The target was a bacterial protein containing a dienelactone hydrolase domain. Its binding site combined an exposed strand near the start of the chain, a neighbouring helix and the surrounding loops.

Target sequence: MHEGPGGAFESVFAADTADGAPRPGVLVLPNVLGQKEADNLVAERLAALGYAALAADMFGQGNRTTRQSADPAVFMNQLNADRGLLRDRLHAALAVLTAQPEVDAARTAAIGFCFGGKCALDLARSGAPVLGVVSFHGVYDRPDYDTVKPIKPKVLVCHGWDDPIAPPAATLGLATELTEGGADWQIHAYGHTAHAFTDKDAKARDRGVYYQPDADRRSWKAATDFLVELFG

Starting minibinder, 77 residues: MSRKPFYVVILEVRIRKGGMFFIVRIKFYIFDEEPSEEKVEELLEEFKEKNAEAIRKIEEEDPEVEVSVEAKVVEVN

The predicted pose of the binder on its target:
């Protein structure tokens, strides 16, 4: 038992019930601010495509920030400092997704944005039973625990070439890691594109954190094509 | 995996309206050891109490919706 029930988590699950059959399930993993309405909208987009989706709470009930918060990264940094805890919460969120009757537990995937991109990669690294993962403008540093090899999930990385958080050396390091781990991986790099390129509210060009509509559209198409490949 | 399995208690408010999209509000707890049936029932009753007003409002706005409140326990390796 973690310190008693220790951390309640609040997530949102969406599905289209039109055909009634279990369908593939997708975990939607949040950025630094935590589970929020933008993630619910992504889950609804996936439901409209015929999937079921869980917008996962990684930080715990009530633990959300905004760009105006005194420390927007406080909860992300707690998990960055304890990658084993992050792993456990990711596997718990996956279990919540697969427990839903609308979900075919044999056909699941994860997608994630910024910090959520790291979360998606960690699912693949930790041996989670997902068919594949997608990282959007993610963070590539490895956890301290050993990767489960071979890395069985397929990996799609949607990468802004100018992303200051993931310079070219970090991208090469990720490709090397995934190759050595035996993964089926792809990195789609977008020119003139930086961090948070899917986030319409990102407007800090001087810090390399800004929306790029072409990369947003291109990466979403790549991700949805990838999901079709995963689920057959 | 370098550690023991853990358990997730999943509490759900399921809101369904016809063949449209439906939303499930999910609260879950992580336990190192399997919780007793009594503990799960305690968490479910707390969850029902906290959500009672929200459920009442949803049912008042649209009496054709179906609302259920459920608990499940799963083991995670």
């Amino acid at each position: 038992m973690h310190e008693g029930p220790g951390g309640a988590f609040e997530s949102v699950f969406a599905a289209d019930t039109a055909d009634g059959a279990p369908r593939p399930g997708v975990l939607v993993l949040p950025n630094v601010l935590g589970q929020k309405e933008a993630d619910n909208l992504v889950a609804e987009r996936l439901a409209a495509l015929g999937y079921a989706a869980l917008a996962a709470d990684m930080f715990g009930q009530g633990n959300r920030t905004t760009r105006q918060s005194a420390d927007p990264a406080v909860f992300m940094n707690q998990l960055n400092a304890d990658r084993g805890l992050l792993r456990d919460r990711l596997h718990a969120a996956l279990a919540v997704l697969t427990a839903q009757p609308e979900v075919d537990a044999a056909r699941t995937a994860a997608i994630g944005f910024c910090f959520g991109g790291k979360c998606a990669l960690d699912l693949a690294r930790s041996g989670a039973p997902v068919l594949g993962v997608v990282s959007f403008h993610g963070v590539y540093d490895r956890p301290d625990y050993d990767t489960v090899k071979p890395i069985k999930p397929k990996v799609l990385v949607c990468h802004g070439w100018d992303d200051p958080i993931a310079p070219p050396a970090a991208t090469l390091g990720l490709a090397t890691e995934l190759t050595e781990g035996g993964a089926d991986w792809q990195i789609h790099a977008y020119g003139h594109t930086a961090h948070a390129f899917t986030d319409k509210d990102a407007k800090a060009r001087d810090r390399g954190v800004y929306y790029q509509p072409d990369a947003d559209r291109r990466s979403w198409k790549a991700a949805t094509d990838f999901l079709v490949e995963l689920f057959g | 995996m370098s550690r023991k399995p853990f358990y997730v208690v999943i509490l759900e408010v399921r809101i369904r309206k016809g063949g449209m999209f439906f939303i499930v509000r999910i609260k879950f707890y992580i336990f190192d050891e399997e919780p007793s049936e009594e503990k799960v029932e305690e968490l479910l009753e707390e969850f029902k109490e906290k959500n009672a007003e929200a459920i009442r409002k949803i049912e008042e706005e649209d009496p054709e919706v179906e609302v259920s409140v459920e608990a499940k326990v799963v083991e995670v390796n």

The binder's second strand paired with the target's, forming backbone hydrogen bonds to target F9, S11, F13 and A15. Its first and third strands rested against the target helix, from D88 to A99. All structures and binding effects described here were computed, not measured in a laboratory.

Carrying F28N and D32K, the first mutant was predicted to bind more strongly than the starting design. Binder N28 kept the backbone bond to target F9 and the contact with V96, but gave up the packing against F9. Binder K32 settled against target G4, where the aspartate had only grazed H2. Shedding a negative charge may have suited this acidic target, though neither replacement was tested alone. Both entered the running best.

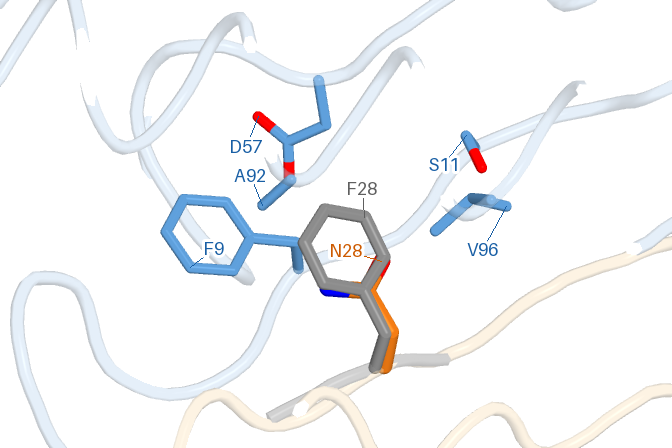
F28N near target F9, S11 and V96, with the old side chain gray, the new one orange and target residues blue. Only one of the repeated predictions is pictured each time, with dashes for its possible hydrogen bonds; some don't hold up in repeat predictions, and the text doesn't count them.

Following R3K and E12L, the target was predicted to be bound far worse than by the running best. Binder R3 had formed a salt bridge with target D88 and a hydrogen bond with H91, whereas lysine found no lasting partner. Leucine could not reproduce the hydrogen bond from binder E12 to target Q100. Backbone pairing with target F13 and A15 also disappeared, suggesting that the damage spread.

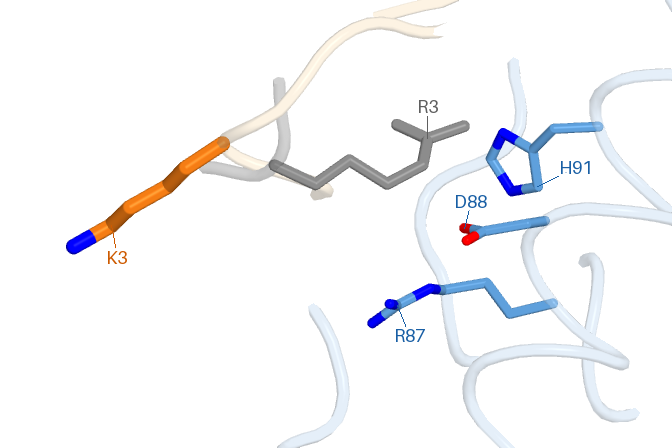
R3K beside target R87, D88 and H91.

The I10T mutant was built from the running best and came out as the weaker binder in the prediction. Both side chains touched target V96 on the helix. Threonine is smaller and partly polar, so it probably covered that hydrophobic spot less well.

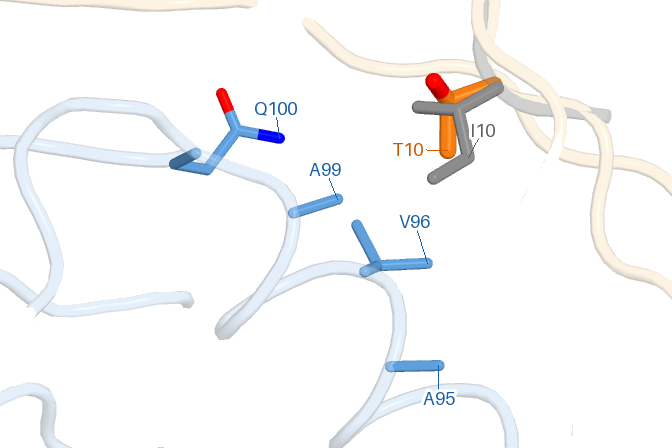
I10T with target A95, V96, A99 and Q100.

When V24T was introduced, the modelled complex was weaker. This residue, in the middle of the binder's pairing strand, still hydrogen-bonded to the backbone of target F13 and lay against that residue. Threonine has nearly the shape of valine, so the likely cost was placing a hydroxyl beside a hydrophobic ring.

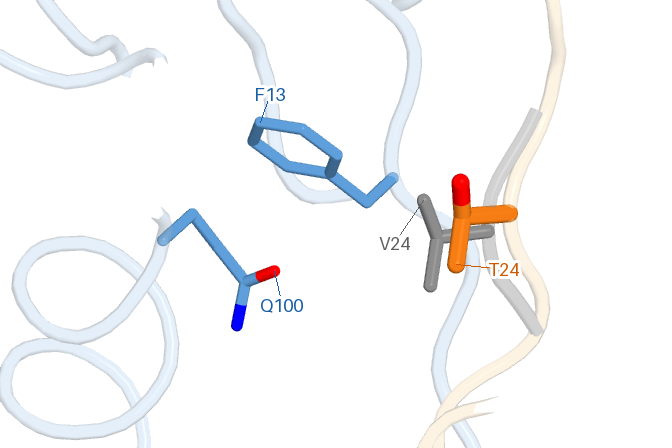
V24T with target F13 and Q100.

With F6Y, M20L, V24T and V74I, the binder was expected to be far weaker than the running best. Binder Y6 gained hydrogen bonds to the target helix backbone, L20 paired with target T17 and A18, and I74 pressed more closely on target A95 and A99. However, binder V8 lost its contact with target A92. V24T had already hurt alone, but the contacts did not explain so large a drop.

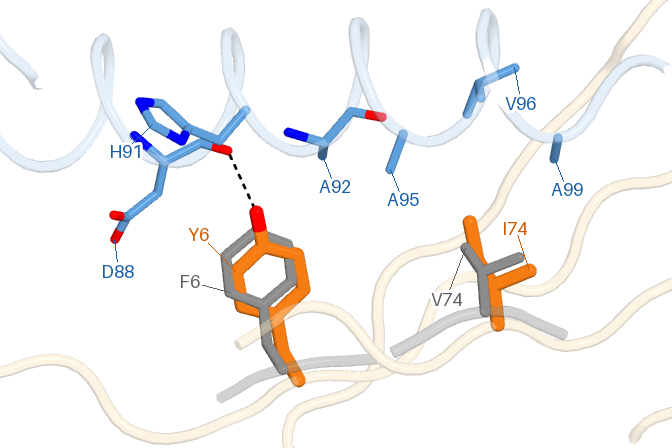
F6Y and V74I along target D88, A92, A95 and A99.

After K32R, the target was predicted to be bound about as well as before. Lysine in this binder loop had rested on target G4, while arginine only brushed H2. The G4 contact therefore seemed to matter little, at least with the positive charge preserved. The running best kept K32.

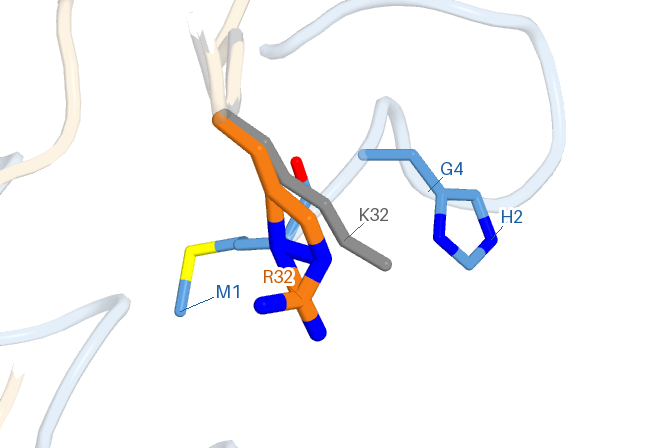
K32R near target M1, H2 and G4.

A mutant combining V24I and V76Q was computed to be a much weaker binder. The local partners stayed the same: target F13 for binder position 24, and target H91 for position 76. Extra bulk at the former or a longer, polar side chain at the latter could have fitted poorly, but the effects could not be separated.

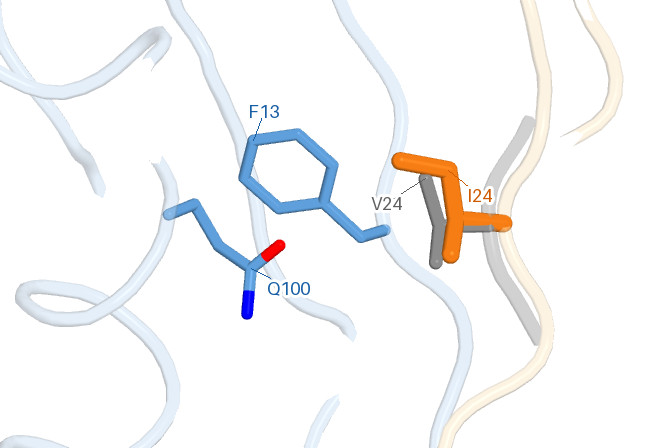
V24I beside target F13 and Q100.

When I10Y, E12K, F22E and Y29L went in together, the predicted complex was far weaker. Binder Y10 reached beyond target V96 to A99 and Q100, K12 kept a hydrogen bond to Q100, and L29 stayed on target A8. Binder E22, though, put a negative charge near target E102, where phenylalanine had packed, and binder R14 lost its hold on target Q100 and P101. Charge repulsion was one plausible contributor.

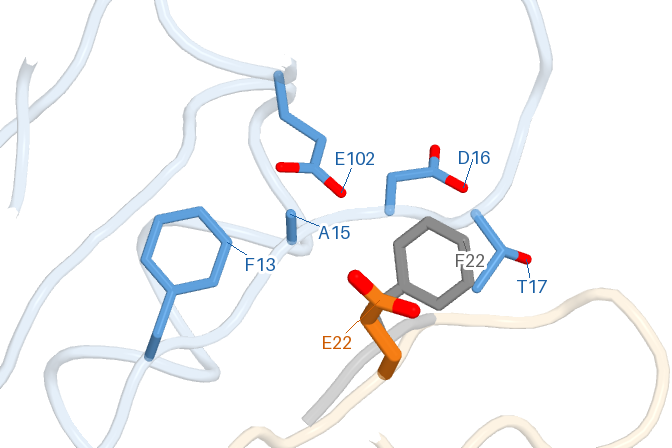
F22E among target A15, D16, T17 and E102.

Carrying F21Y and N28V, the binder was predicted to be far weaker than the running best. Binder Y21 gained a hydrogen bond to target E44 and a contact with A47, but left A14 and A15, which the phenylalanine had covered. Binder V28 kept the same partners as asparagine. The shifted ring or the loss of a polar group at position 28 may have been responsible.

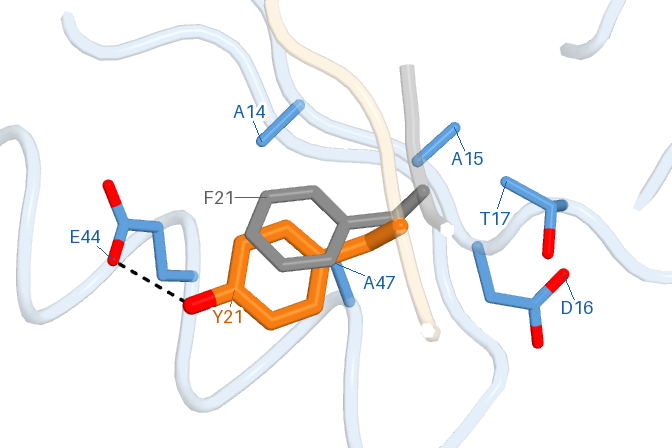
F21Y with target A14, A15, E44 and A47.

Following V76L, computed binding to the target was far worse. Leucine on the binder's third strand kept the contact with target H91 and added A95, so the contacts alone gave no clear reason. Perhaps the longer side chain disturbed how the sheet sat on the helix, which would also fit the earlier mutant containing V76Q.

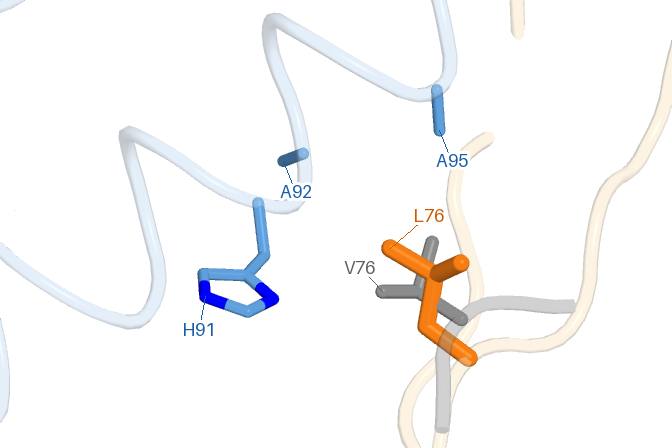
V76L against target H91, A92 and A95.

The mutant with M20F and K27T was, by prediction, about level with the running best. Phenylalanine, like methionine, only skimmed the target loop around T17. Threonine gave up binder K27's packing against target E10 and its hydrogen bond to Q61, hinting that these were dispensable. Neither replacement was kept.

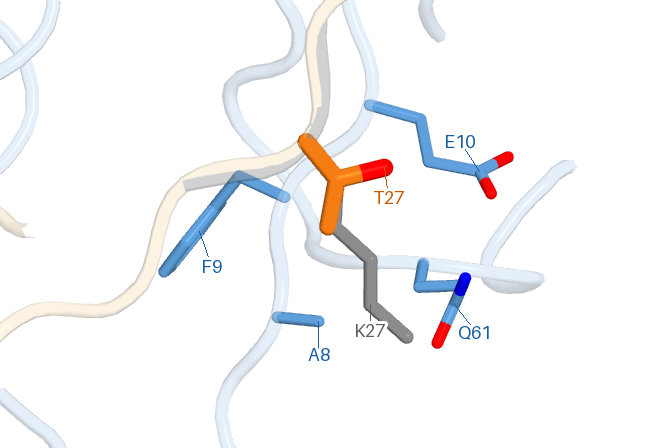
K27T near target A8, F9, E10 and Q61.

When M20R, F22K, R25L and Y29L were introduced, the modelled complex was tighter. Where methionine had hardly made contact, binder R20 formed a salt bridge with target D16 and a backbone bond with T17. Binder K22 kept the backbone bond to target A15 and added a salt bridge to E102. Binder L25 remained peripheral, and L29 took over tyrosine's contact with target A8. Matching the acidic loops with positive charges probably helped, although no replacement was isolated. All four were carried forward.

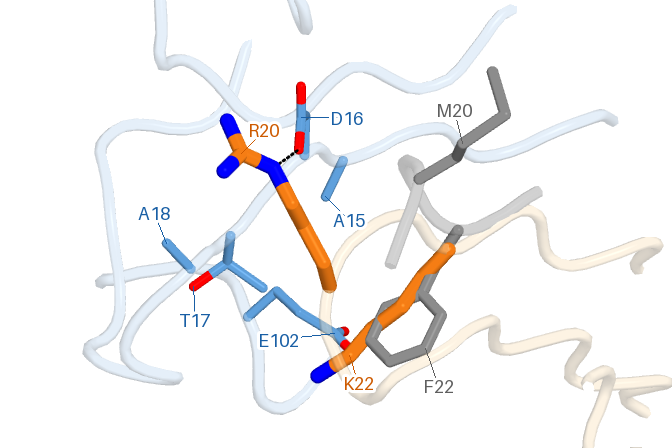
F22K and M20R with target A15, D16, T17 and E102.

With L29D, the binder was expected to be far weaker than the new running best. Aspartate still touched target A8, but it brought a charge to a nonpolar spot that leucine and tyrosine had both covered. The cost of stripping water from that charge, close to the target's acidic N-terminal stretch, may explain the loss.

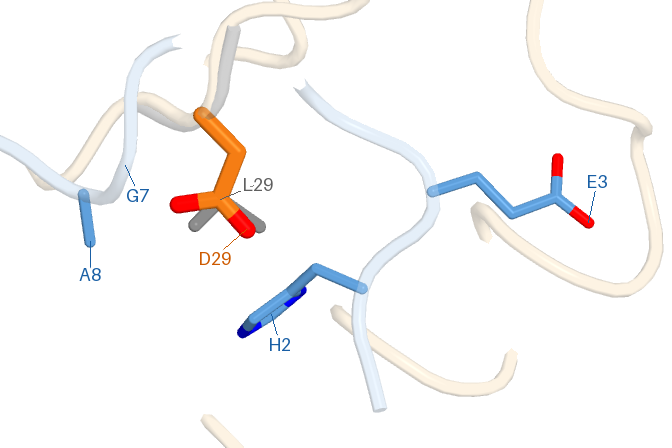
L29D near target H2, E3, G7 and A8.

Following V24A, the target was predicted to be bound better, and the replacement was kept. Alanine preserved both the backbone bond and the packing with target F13. Nearby, binder F21 gained contact with F13, and binder I23 moved from target A14 to V12. A smaller side chain may have let the strands settle together, consistent with the poorer results for threonine and for the mutant containing isoleucine here.

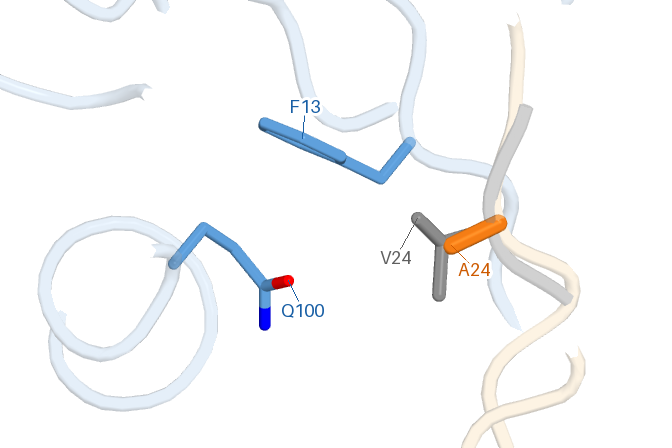
V24A next to target F13 and Q100.

The I23V mutant, built from that design, was computed to be neither clearly stronger nor weaker. Isoleucine had leaned on target V12, while valine only grazed V12, F13 and A14, so that packing apparently contributed little. The binder kept I23.

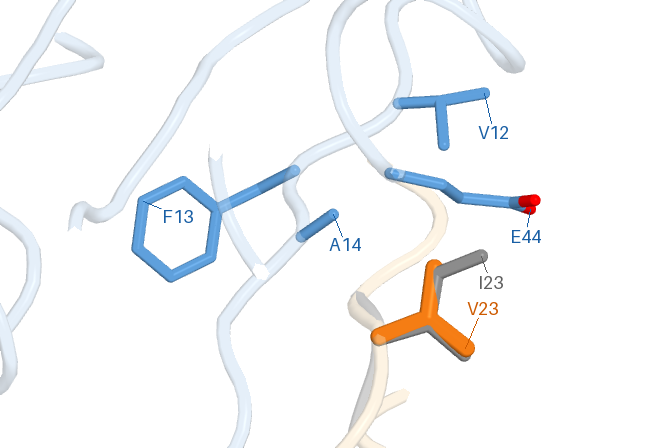
I23V with target V12, F13, A14 and E44.

The best design overall carried M20R, F22K, V24A, R25L, F28N, Y29L and D32K. It was predicted to bind far better than the starting design, and its interface was modelled with confidence.

Final sequence: MSRKPFYVVILEVRIRKGGRFKIALIKNLIFKEEPSEEKVEELLEEFKEKNAEAIRKIEEEDPEVEVSVEAKVVEVN

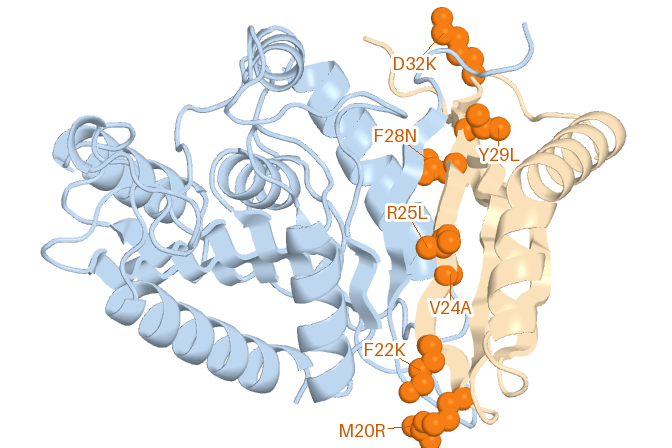
The final complex, with the target pale blue, the binder pale orange and side chains that differ from the start as orange spheres.

Overall, the predictions favored a binder that extended the target's sheet, with binder positions 22, 24, 26, 28 and 30 bonding to the target backbone from A15 to G7. Along that strand, they preferred a small alanine at 24 and an uncharged, largely hydrophobic residue at 29. Positive side chains at 20 and 22 appeared to suit the acidic loops, and both bridged to target D16 in the final model. Like binder N28 and K32, however, their benefit was seen only in combination.

Against the helix, the predictions favored keeping the binder's hydrophobic I10 and compact V76. Polar contacts flanked these, from binder R3 to target D88 and from binder E12 and R14 to target Q100, with R14 also bridging to E102. The clearest things to avoid in the binder were threonine at 10 or 24, aspartate at 29 and the larger leucine at 76. With less certainty, the predictions also argued against an acid at 22 and against replacing R3 and E12 together.